Side-chain swaps in a minibinder for a polymerase beta nucleotidyltransferase domain

The target was the polymerase beta nucleotidyltransferase domain-containing protein from Campylobacterales.

Target sequence, possibly a single domain of the protein: MYTTTKIAEVLKNKKLPYNIKNFILFGSVASQTNTDKSDIDIAYIENENSRLNFENYLKLENELETIFQTKVDLINYKKFNPLIKLHSQKDFIYV

Starting minibinder of 63 residues: MSEEDIDKYFSDEKSLEKNKDKILEFLKSKGYSKKEAENLYKKAKKNGMRDEFKEWLKKLLRQ

In silico complex, binder last:
């Protein structure tokens, strides 16, 4: 199981190849309630002149799942559920 | 399946769900297993990638 610091380091290295402005860790990892079986919940923020198409979205998700050996839920921040944002944004870890 | 069919299927949530099996059959015709096709569909809906998935299906159709 990776620490939040290790997860953030991996995500930081993925920003340039995928032209991602920021990642946000949320969910159980961000609130430190995760277990070895917990999904890793990640949101991404696109640069204004870029869009992550479905092919590259799948490629990024697969790379992260391979590295972390855990299921990754990768979500565009602009499509984030407002209720989840309201209740959990204080725990967000920005990368 | 045609690009017009894809546009129709993605016109609203009801149409997308009603036509799920047609999308899965298309993906299977492109070499995805049933499980792989279901997982792709599920990811597109769960993670807000509906528009991107729609365009990706059109790209596959053109290949």
């Amino acid at each position: 199981m990776y620490t939040t610091t290790k997860i953030a380091e991996v995500l930081k290295n993925k920003k340039l190849p995928y032209n991602i402005k920021n990642f946000i860790l949320f969910g159980s990892v961000a609130s430190q309630t995760n277990t070895d079986k917990s999904d890793i919940d990640i949101a991404y923020i696109e640069n204004e002149n870029s869009r992550l198409n479905f092919e590259n979205y799948l490629k990024l998700e697969n790379e992260l799942e391979t590295i972390f050996q855990t299921k990754v839920d990768l979500i565009n921040y602009k499509k984030f559920n407002p209720l989840i944002k309201l209740h959990s944004q204080k725990d967000f870890i920005y990368v | 399946m045609s690009e017009e069919d894809i546009d129709k299927y993605f016109s609203d949530e009801k149409s997308l769900e009603k036509n799920k099996d047609k999308i899965l059959e298309f993906l299977k015709s492109k070499g995805y297993s049933k499980k792989e096709a279901e997982n792709l569909y599920k990811k597109a809906k769960k993670n807000g990638m509906r528009d991107e998935f729609k365009e990706w299906l059109k790209k596959l159709l053109r290949q």

All structures and all effects on binding described here were computed rather than measured.

(1) The L40H mutant's predicted affinity was about the same as that of the starting design, which was kept. In binder helix 3, histidine lay against target Phe54 and Leu58 as leucine had, suggesting that this site could accommodate a more polar ring.

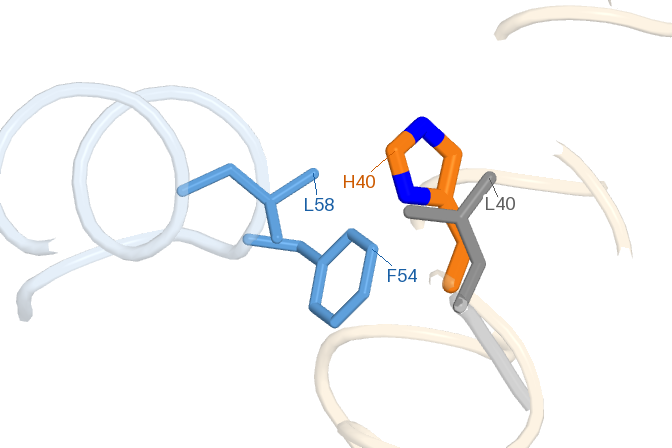
L40H beside target Phe54 and Leu58, with the old side chain in gray, the new one in orange and target residues in blue. Only one of the repeated predictions is pictured each time, with dashes for its possible hydrogen bonds; the text follows the consensus of the predictions, so the two can differ.

(2) Carrying K43F+F53W, the binder was predicted to attach far less firmly than the starting design. Binder Lys43 had formed a salt bridge with target Glu61, and binder Phe53, in helix 4, had rested against target Phe54. The mutant could not be placed reliably, so lost charge pairing and excess bulk were only possible explanations.

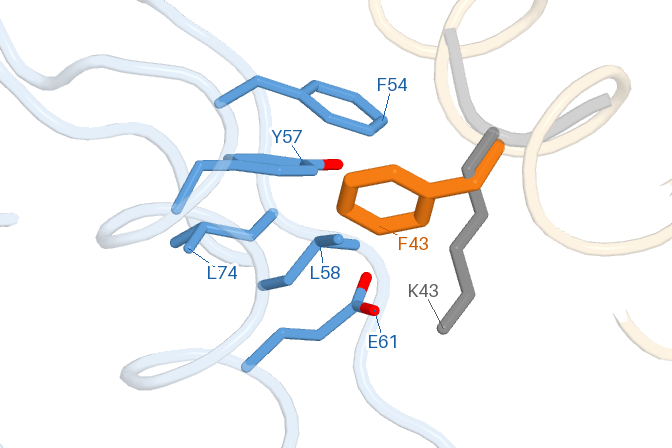
K43F, with the mutant laid onto the earlier design's pose, near target Phe54, Tyr57, Leu58, Glu61 and Leu74.

(3) K43R+F53E merited a look because it greatly impaired modelled binding, and no trustworthy complex emerged. Arginine preserved the charge that had paired with target Glu61, whereas glutamate put a charge where a ring had met target Phe54. The latter seemed the likelier cause, although neither swap was tested alone.

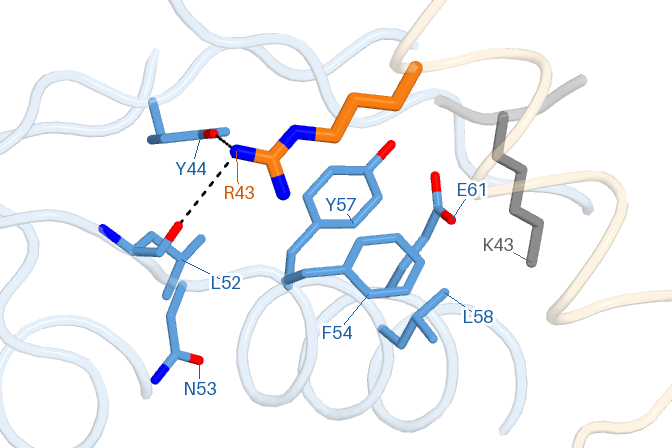
K43R with target residues including Phe54, Tyr57, Leu58 and Glu61.

(4) The K28M+K45V+D51L+W56Y mutant was expected to bind about as avidly as the starting design and was not kept. Binder Tyr56 retained tryptophan's contact with target Phe54 and also reached target Glu55. Binder Leu51 gave up aspartate's glancing contact with target Arg51 and Lys79, while the binder's own Glu55 gained a salt bridge to that arginine. Binder positions 28 and 45 made no lasting target contact.

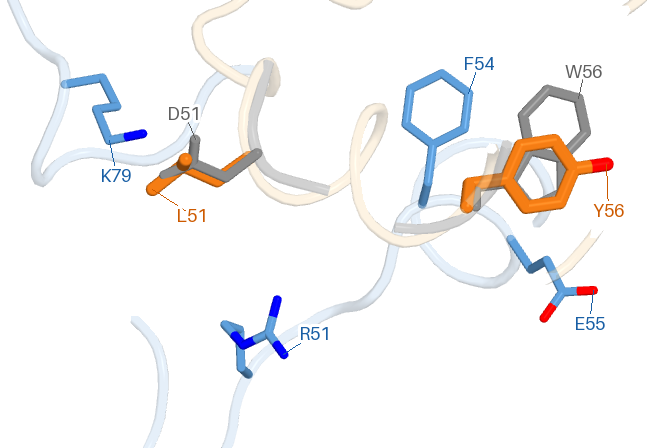
W56Y and D51L with target Arg51, Phe54, Glu55 and Lys79.

(5) Computation for S15A+K20Y gave tighter binding, and this mutant became the best design so far. Both positions lay in binder helix 2 and engaged the target neither before nor after. Elsewhere, binder Asn47 gained packing against target Tyr57 and a hydrogen bond to the backbone of target Asn76, while binder Gly48 lost its backbone hydrogen bond to target Lys79. The benefit was presumably indirect, perhaps through the binder's fold, and could not be assigned to either swap.

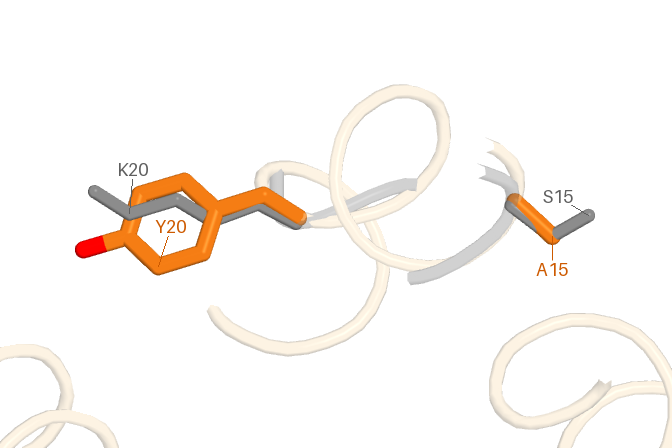
S15A and K20Y, with the earlier binder laid onto the mutant's pose and no target residue near enough to draw.

(6) The prediction for L40N+K45V+E52Q+W56Y was that it weakened binding relative to the best design so far. At binder position 52, in helix 4, glutamine reduced a salt bridge with target Arg51 to a hydrogen bond. Binder Tyr56 lacked the contact that tryptophan now made with target Leu58, and binder Asn47 lost its packing against target Tyr57 and a hydrogen bond to the backbone of target Leu74. Binder Asn40 kept leucine's partners, and Val45 stayed off the interface. Several small losses may have added up.

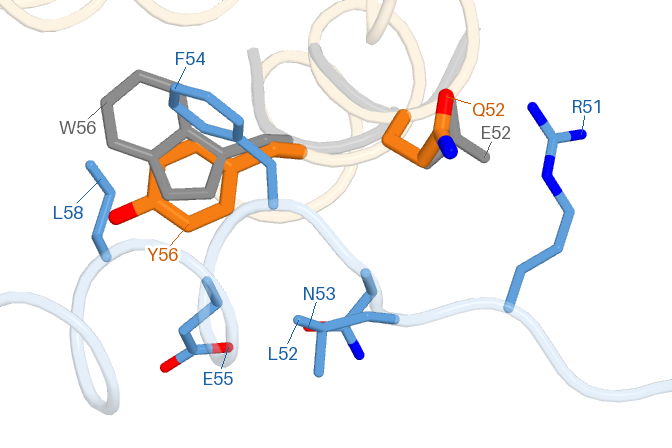
E52Q and W56Y with target Arg51 through Glu55 and Leu58.

(7) The D5E mutant's computed affinity appeared level with that of the best design so far, which was retained. Neither acidic side chain engaged the target from binder helix 1. The hydrogen bond from binder Asn47 to the backbone of target Leu74 disappeared, suggesting that it mattered little.

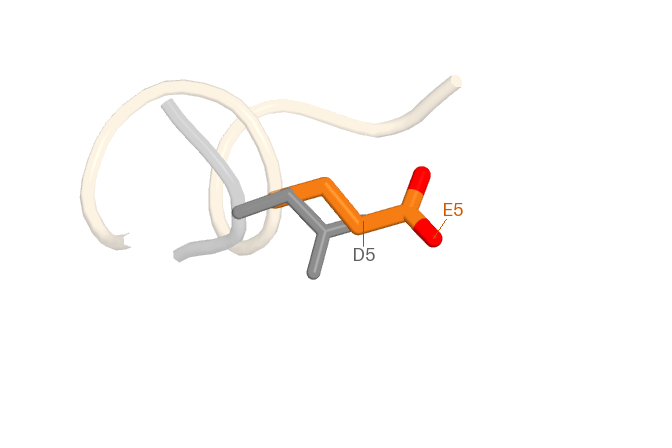
D5E, with no target residue near enough to draw.

(8) With M49Y, the binder was predicted to attach far less firmly. Binder Met49, in helix 4, had nestled against target Asn53, Phe54 and Tyr57. Tyrosine kept these neighbors and added others, including hydrogen bonds to target Tyr44 and the backbone of target Leu52. However, binder Leu40 parted from target Phe54, and binder Asn47 from target Leu74 and Ile75. The rigid ring probably made its new contacts at the expense of the surrounding fit.

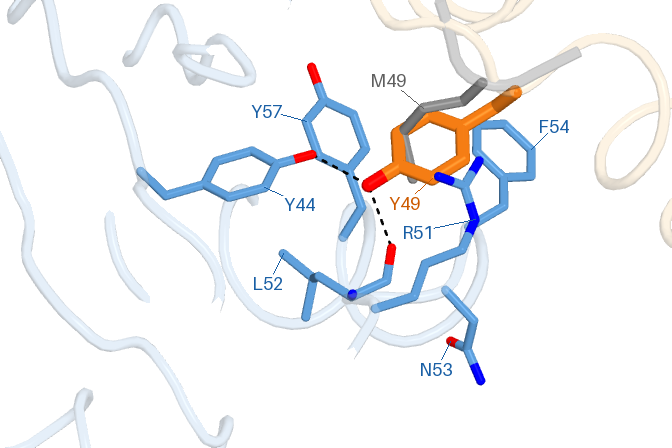
M49Y with target Tyr44, Arg51 through Phe54, and Tyr57.

(9) K46R merited a look because it improved modelled binding, and it was carried forward. Arginine, in binder helix 3, preserved lysine's salt bridge to target Asp73 and added packing against target Ile75, although binder Asn47 lost its bond to the backbone of target Leu74. The broad guanidinium group plausibly allowed one side chain both to pair with a charge and to cover nonpolar surface.

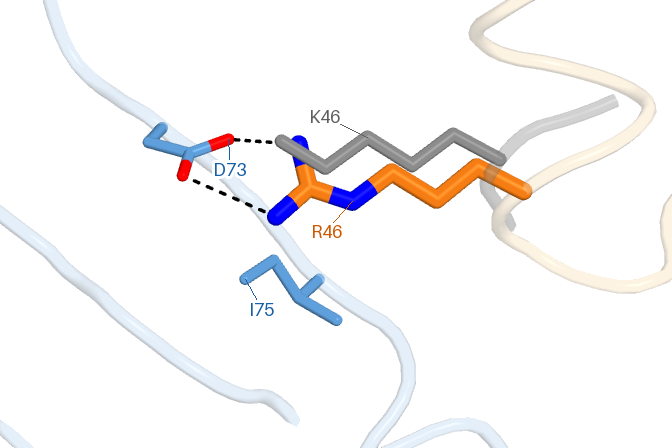
K46R with target Asp73 and Ile75.

(10) The K43M+G48E+M49V+K59H mutant was expected to bind far less avidly than the best design so far, and its position on the target was uncertain. The swaps removed the lysines that had paired with target Glu61 and Glu55, replaced a loop glycine whose backbone had bonded to target Arg51, and shortened the side chain lying against target Phe54 and Tyr57. Any of these could have contributed.

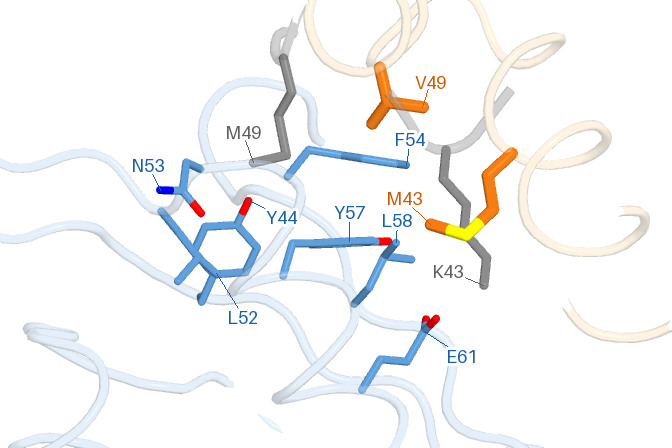
K43M and M49V with target residues including Asn53, Phe54, Tyr57 and Glu61.

(11) For E52K, the computed result was much weaker binding. Binder Glu52 had formed a salt bridge with target Arg51 and leaned against target Asn53 and Phe54. Lysine lay along target Arg51, Leu52 and Asn53 but lost both the bridge and the Phe54 contact. Those losses, with repulsion from the arginine, offered a likely explanation.

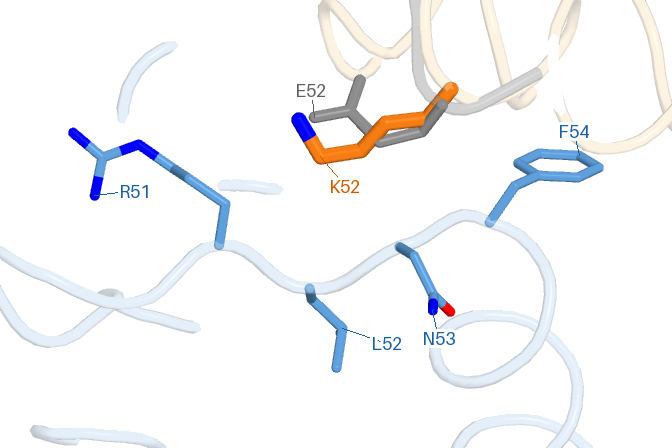
E52K with target Arg51, Leu52, Asn53 and Phe54.

(12) The estimate for R46I+G48N+E52G+F53Y was that it greatly weakened binding. Binder Ile46 could not pair with target Asp73 and only grazed target Ile75, while binder Gly52 lost the bridge to target Arg51 and most of the contact with target Phe54. Binder Asn48 met target Lys79 instead of Arg51, and binder Tyr53 remained against target Phe54. Losing charge pairing and packing together was a plausible cause, though no swap was isolated.

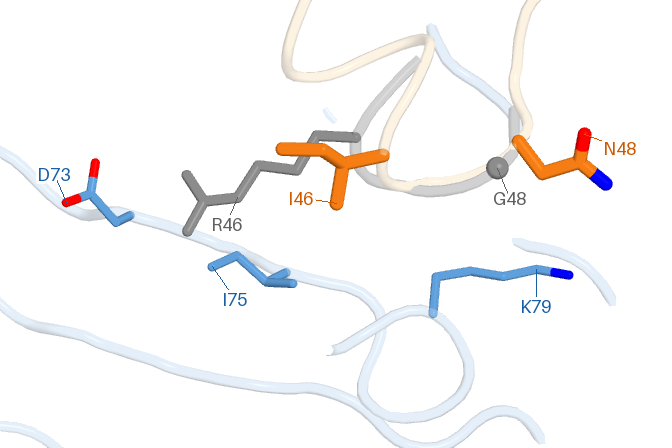
R46I and G48N with target Asp73, Ile75 and Lys79.

(13) The D12S+L40H mutant's predicted affinity seemed about equal to that of the best design so far, and neither swap was adopted. Binder position 12, in a loop, stayed clear of the target, and histidine again took over leucine's contacts with target Phe54 and Leu58.

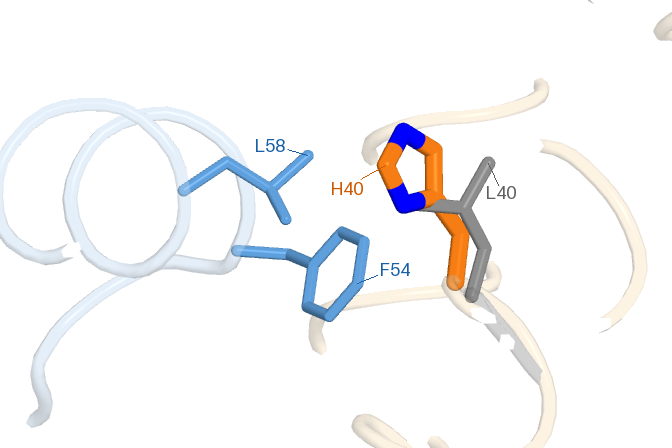
L40H with target Phe54 and Leu58.

(14) Carrying K35R+L40F+Y41F+K59G, the binder was predicted to attach with roughly equal firmness, so the best design so far stood. Binder Phe40 still covered target Phe54 and Leu58, and binder positions 35 and 41 had no stable target partners. Glycine abolished the salt bridge from binder Lys59 to target Glu55, which therefore appeared dispensable in this combination.

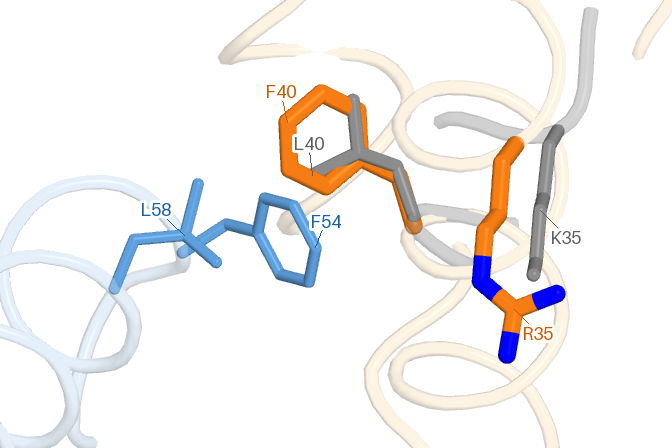
L40F and K35R with target Phe54 and Leu58.

(15) K28M+L40H merited a look because it scarcely moved modelled binding; it was not kept. Binder position 28, in helix 2, remained outside the interface, and binder His40 preserved the packing against target Phe54 and Leu58.

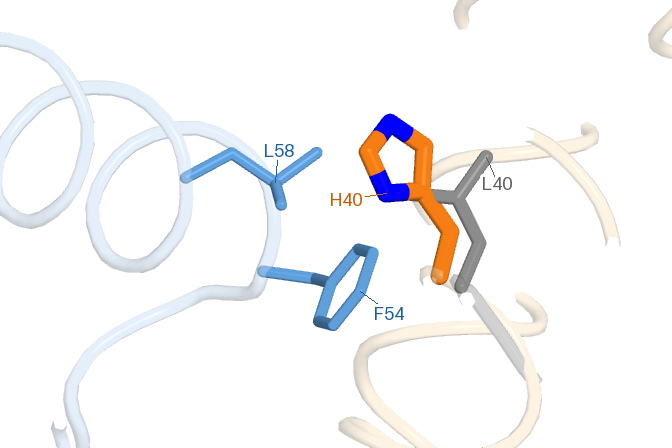
L40H next to target Phe54 and Leu58.

(16) The N47F+M49F+F53V+W56I mutant was expected to bind far less avidly and yielded no dependable bound structure. Phenylalanine could not supply the side-chain hydrogen bonding of binder Asn47, whose partners had been target Tyr57 and the backbone of target Asn76. The other swaps reshaped the cluster around target Phe54. Hydrophobic character alone was apparently insufficient, although the individual effects could not be separated.

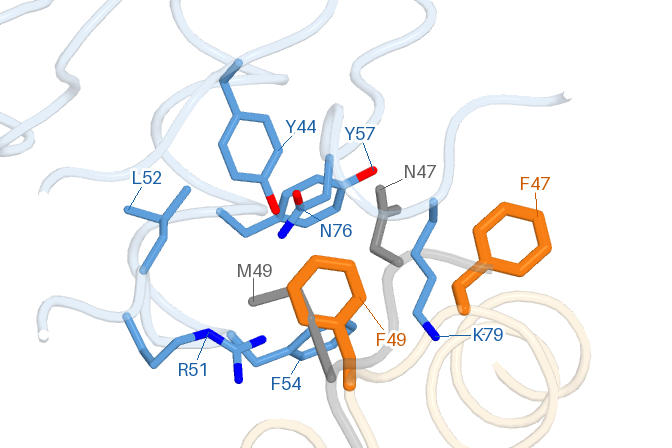
N47F and M49F, with the mutant laid onto the earlier design's pose, near target residues including Phe54, Tyr57 and Asn76.

(17) Computation for L40H alone, now made in the best design so far, gave essentially unaltered binding. Histidine once more sat against target Phe54 and Leu58, and leucine was retained.

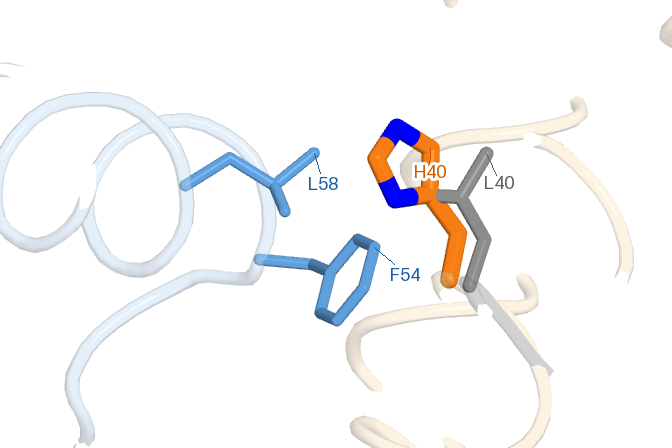
L40H alongside target Phe54 and Leu58.

(18) The prediction for D5E+E38K+K42R+E52F was that it strengthened binding, making this mutant the best design so far. Binder Phe52 surrendered glutamate's salt bridge but spread across target Arg51, Leu52, Asn53 and Phe54. Binder Asp51 took over the pairing with target Arg51, and binder Met49 gained contact with target Leu52. Broader packing with a relocated bridge was a reasonable explanation, especially since phenylalanine, unlike lysine, kept hold of target Phe54. Binder positions 5, 38 and 42 had no persistent target contact, but their swaps may also have contributed.

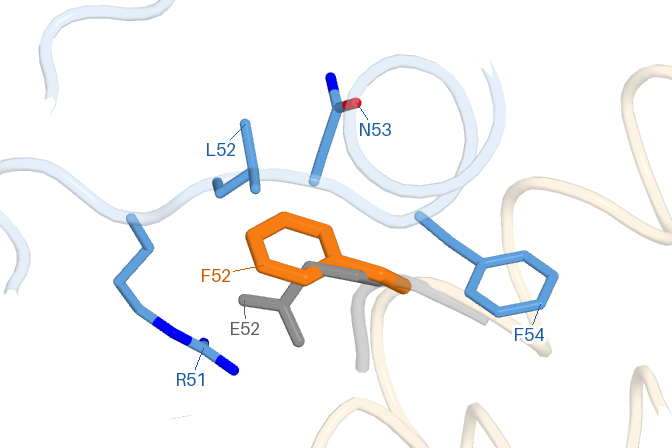
E52F with target Arg51, Leu52, Asn53 and Phe54.

(19) The A44I+F53L mutant's predicted affinity was far lower than that of the best design so far. Binder Ile44, in helix 3, touched target Phe54 as alanine had, but binder Leu53 hardly reached that ring and binder Phe52 lost it. Binder Met49 also separated from target Leu52. Crowding by isoleucine, loss of the aromatic side chain, or both may have loosened the cluster.

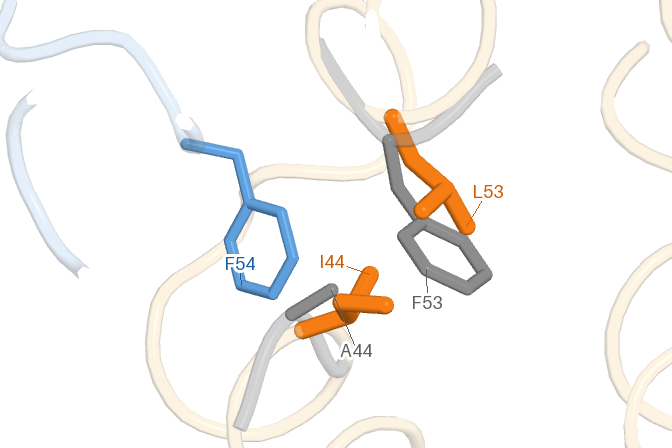
A44I and F53L with target Phe54.

The best design overall was mutant 18, which carried D5E+S15A+K20Y+E38K+K42R+K46R+E52F relative to the start. It was predicted to bind far better than the starting design, and its interface was modelled with confidence.

Final sequence: MSEEEIDKYFSDEKALEKNYDKILEFLKSKGYSKKEAKNLYRKAKRNGMRDFFKEWLKKLLRQ

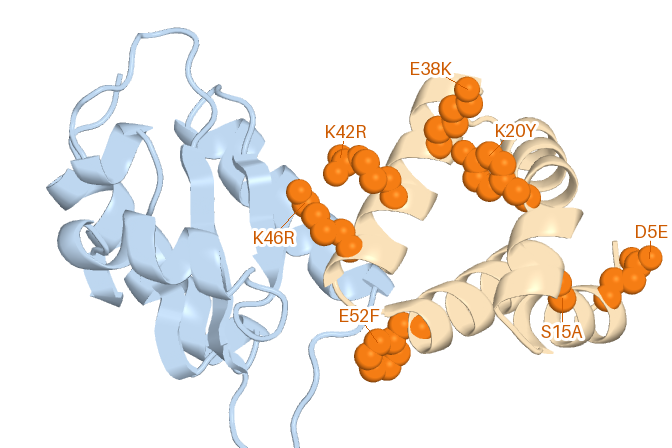
The whole final complex, with the target in pale blue, the binder in pale orange and side chains that differ from the start as orange spheres.

Taken together, the predictions favored a binder whose helices 3 and 4 enclosed target Phe54 with closely fitted nonpolar side chains: a small Ala44, a flexible Met49 and aromatic Phe52, Phe53 and Trp56. Binder position 40 was more permissive, accepting leucine, histidine or phenylalanine. Around this core, the favored design paired binder Lys43 with target Glu61, binder Arg46 with target Asp73 and Ile75, and binder Asp51 and the Gly48 backbone with target Arg51. Binder Asn47 supplied hydrogen bonds to target Tyr57 and the Asn76 backbone, whereas the salt bridge from binder Lys59 seemed optional.

The clearest choices to avoid were tyrosine at binder position 49 and lysine at 52, each of which sharply reduced predicted binding on its own. Every mutant that replaced binder Lys43, Ala44, Asn47, Gly48 or Phe53 also fared far worse, though always alongside other swaps. The predictions thus favored added contacts only where they left the existing fit around target Phe54 intact.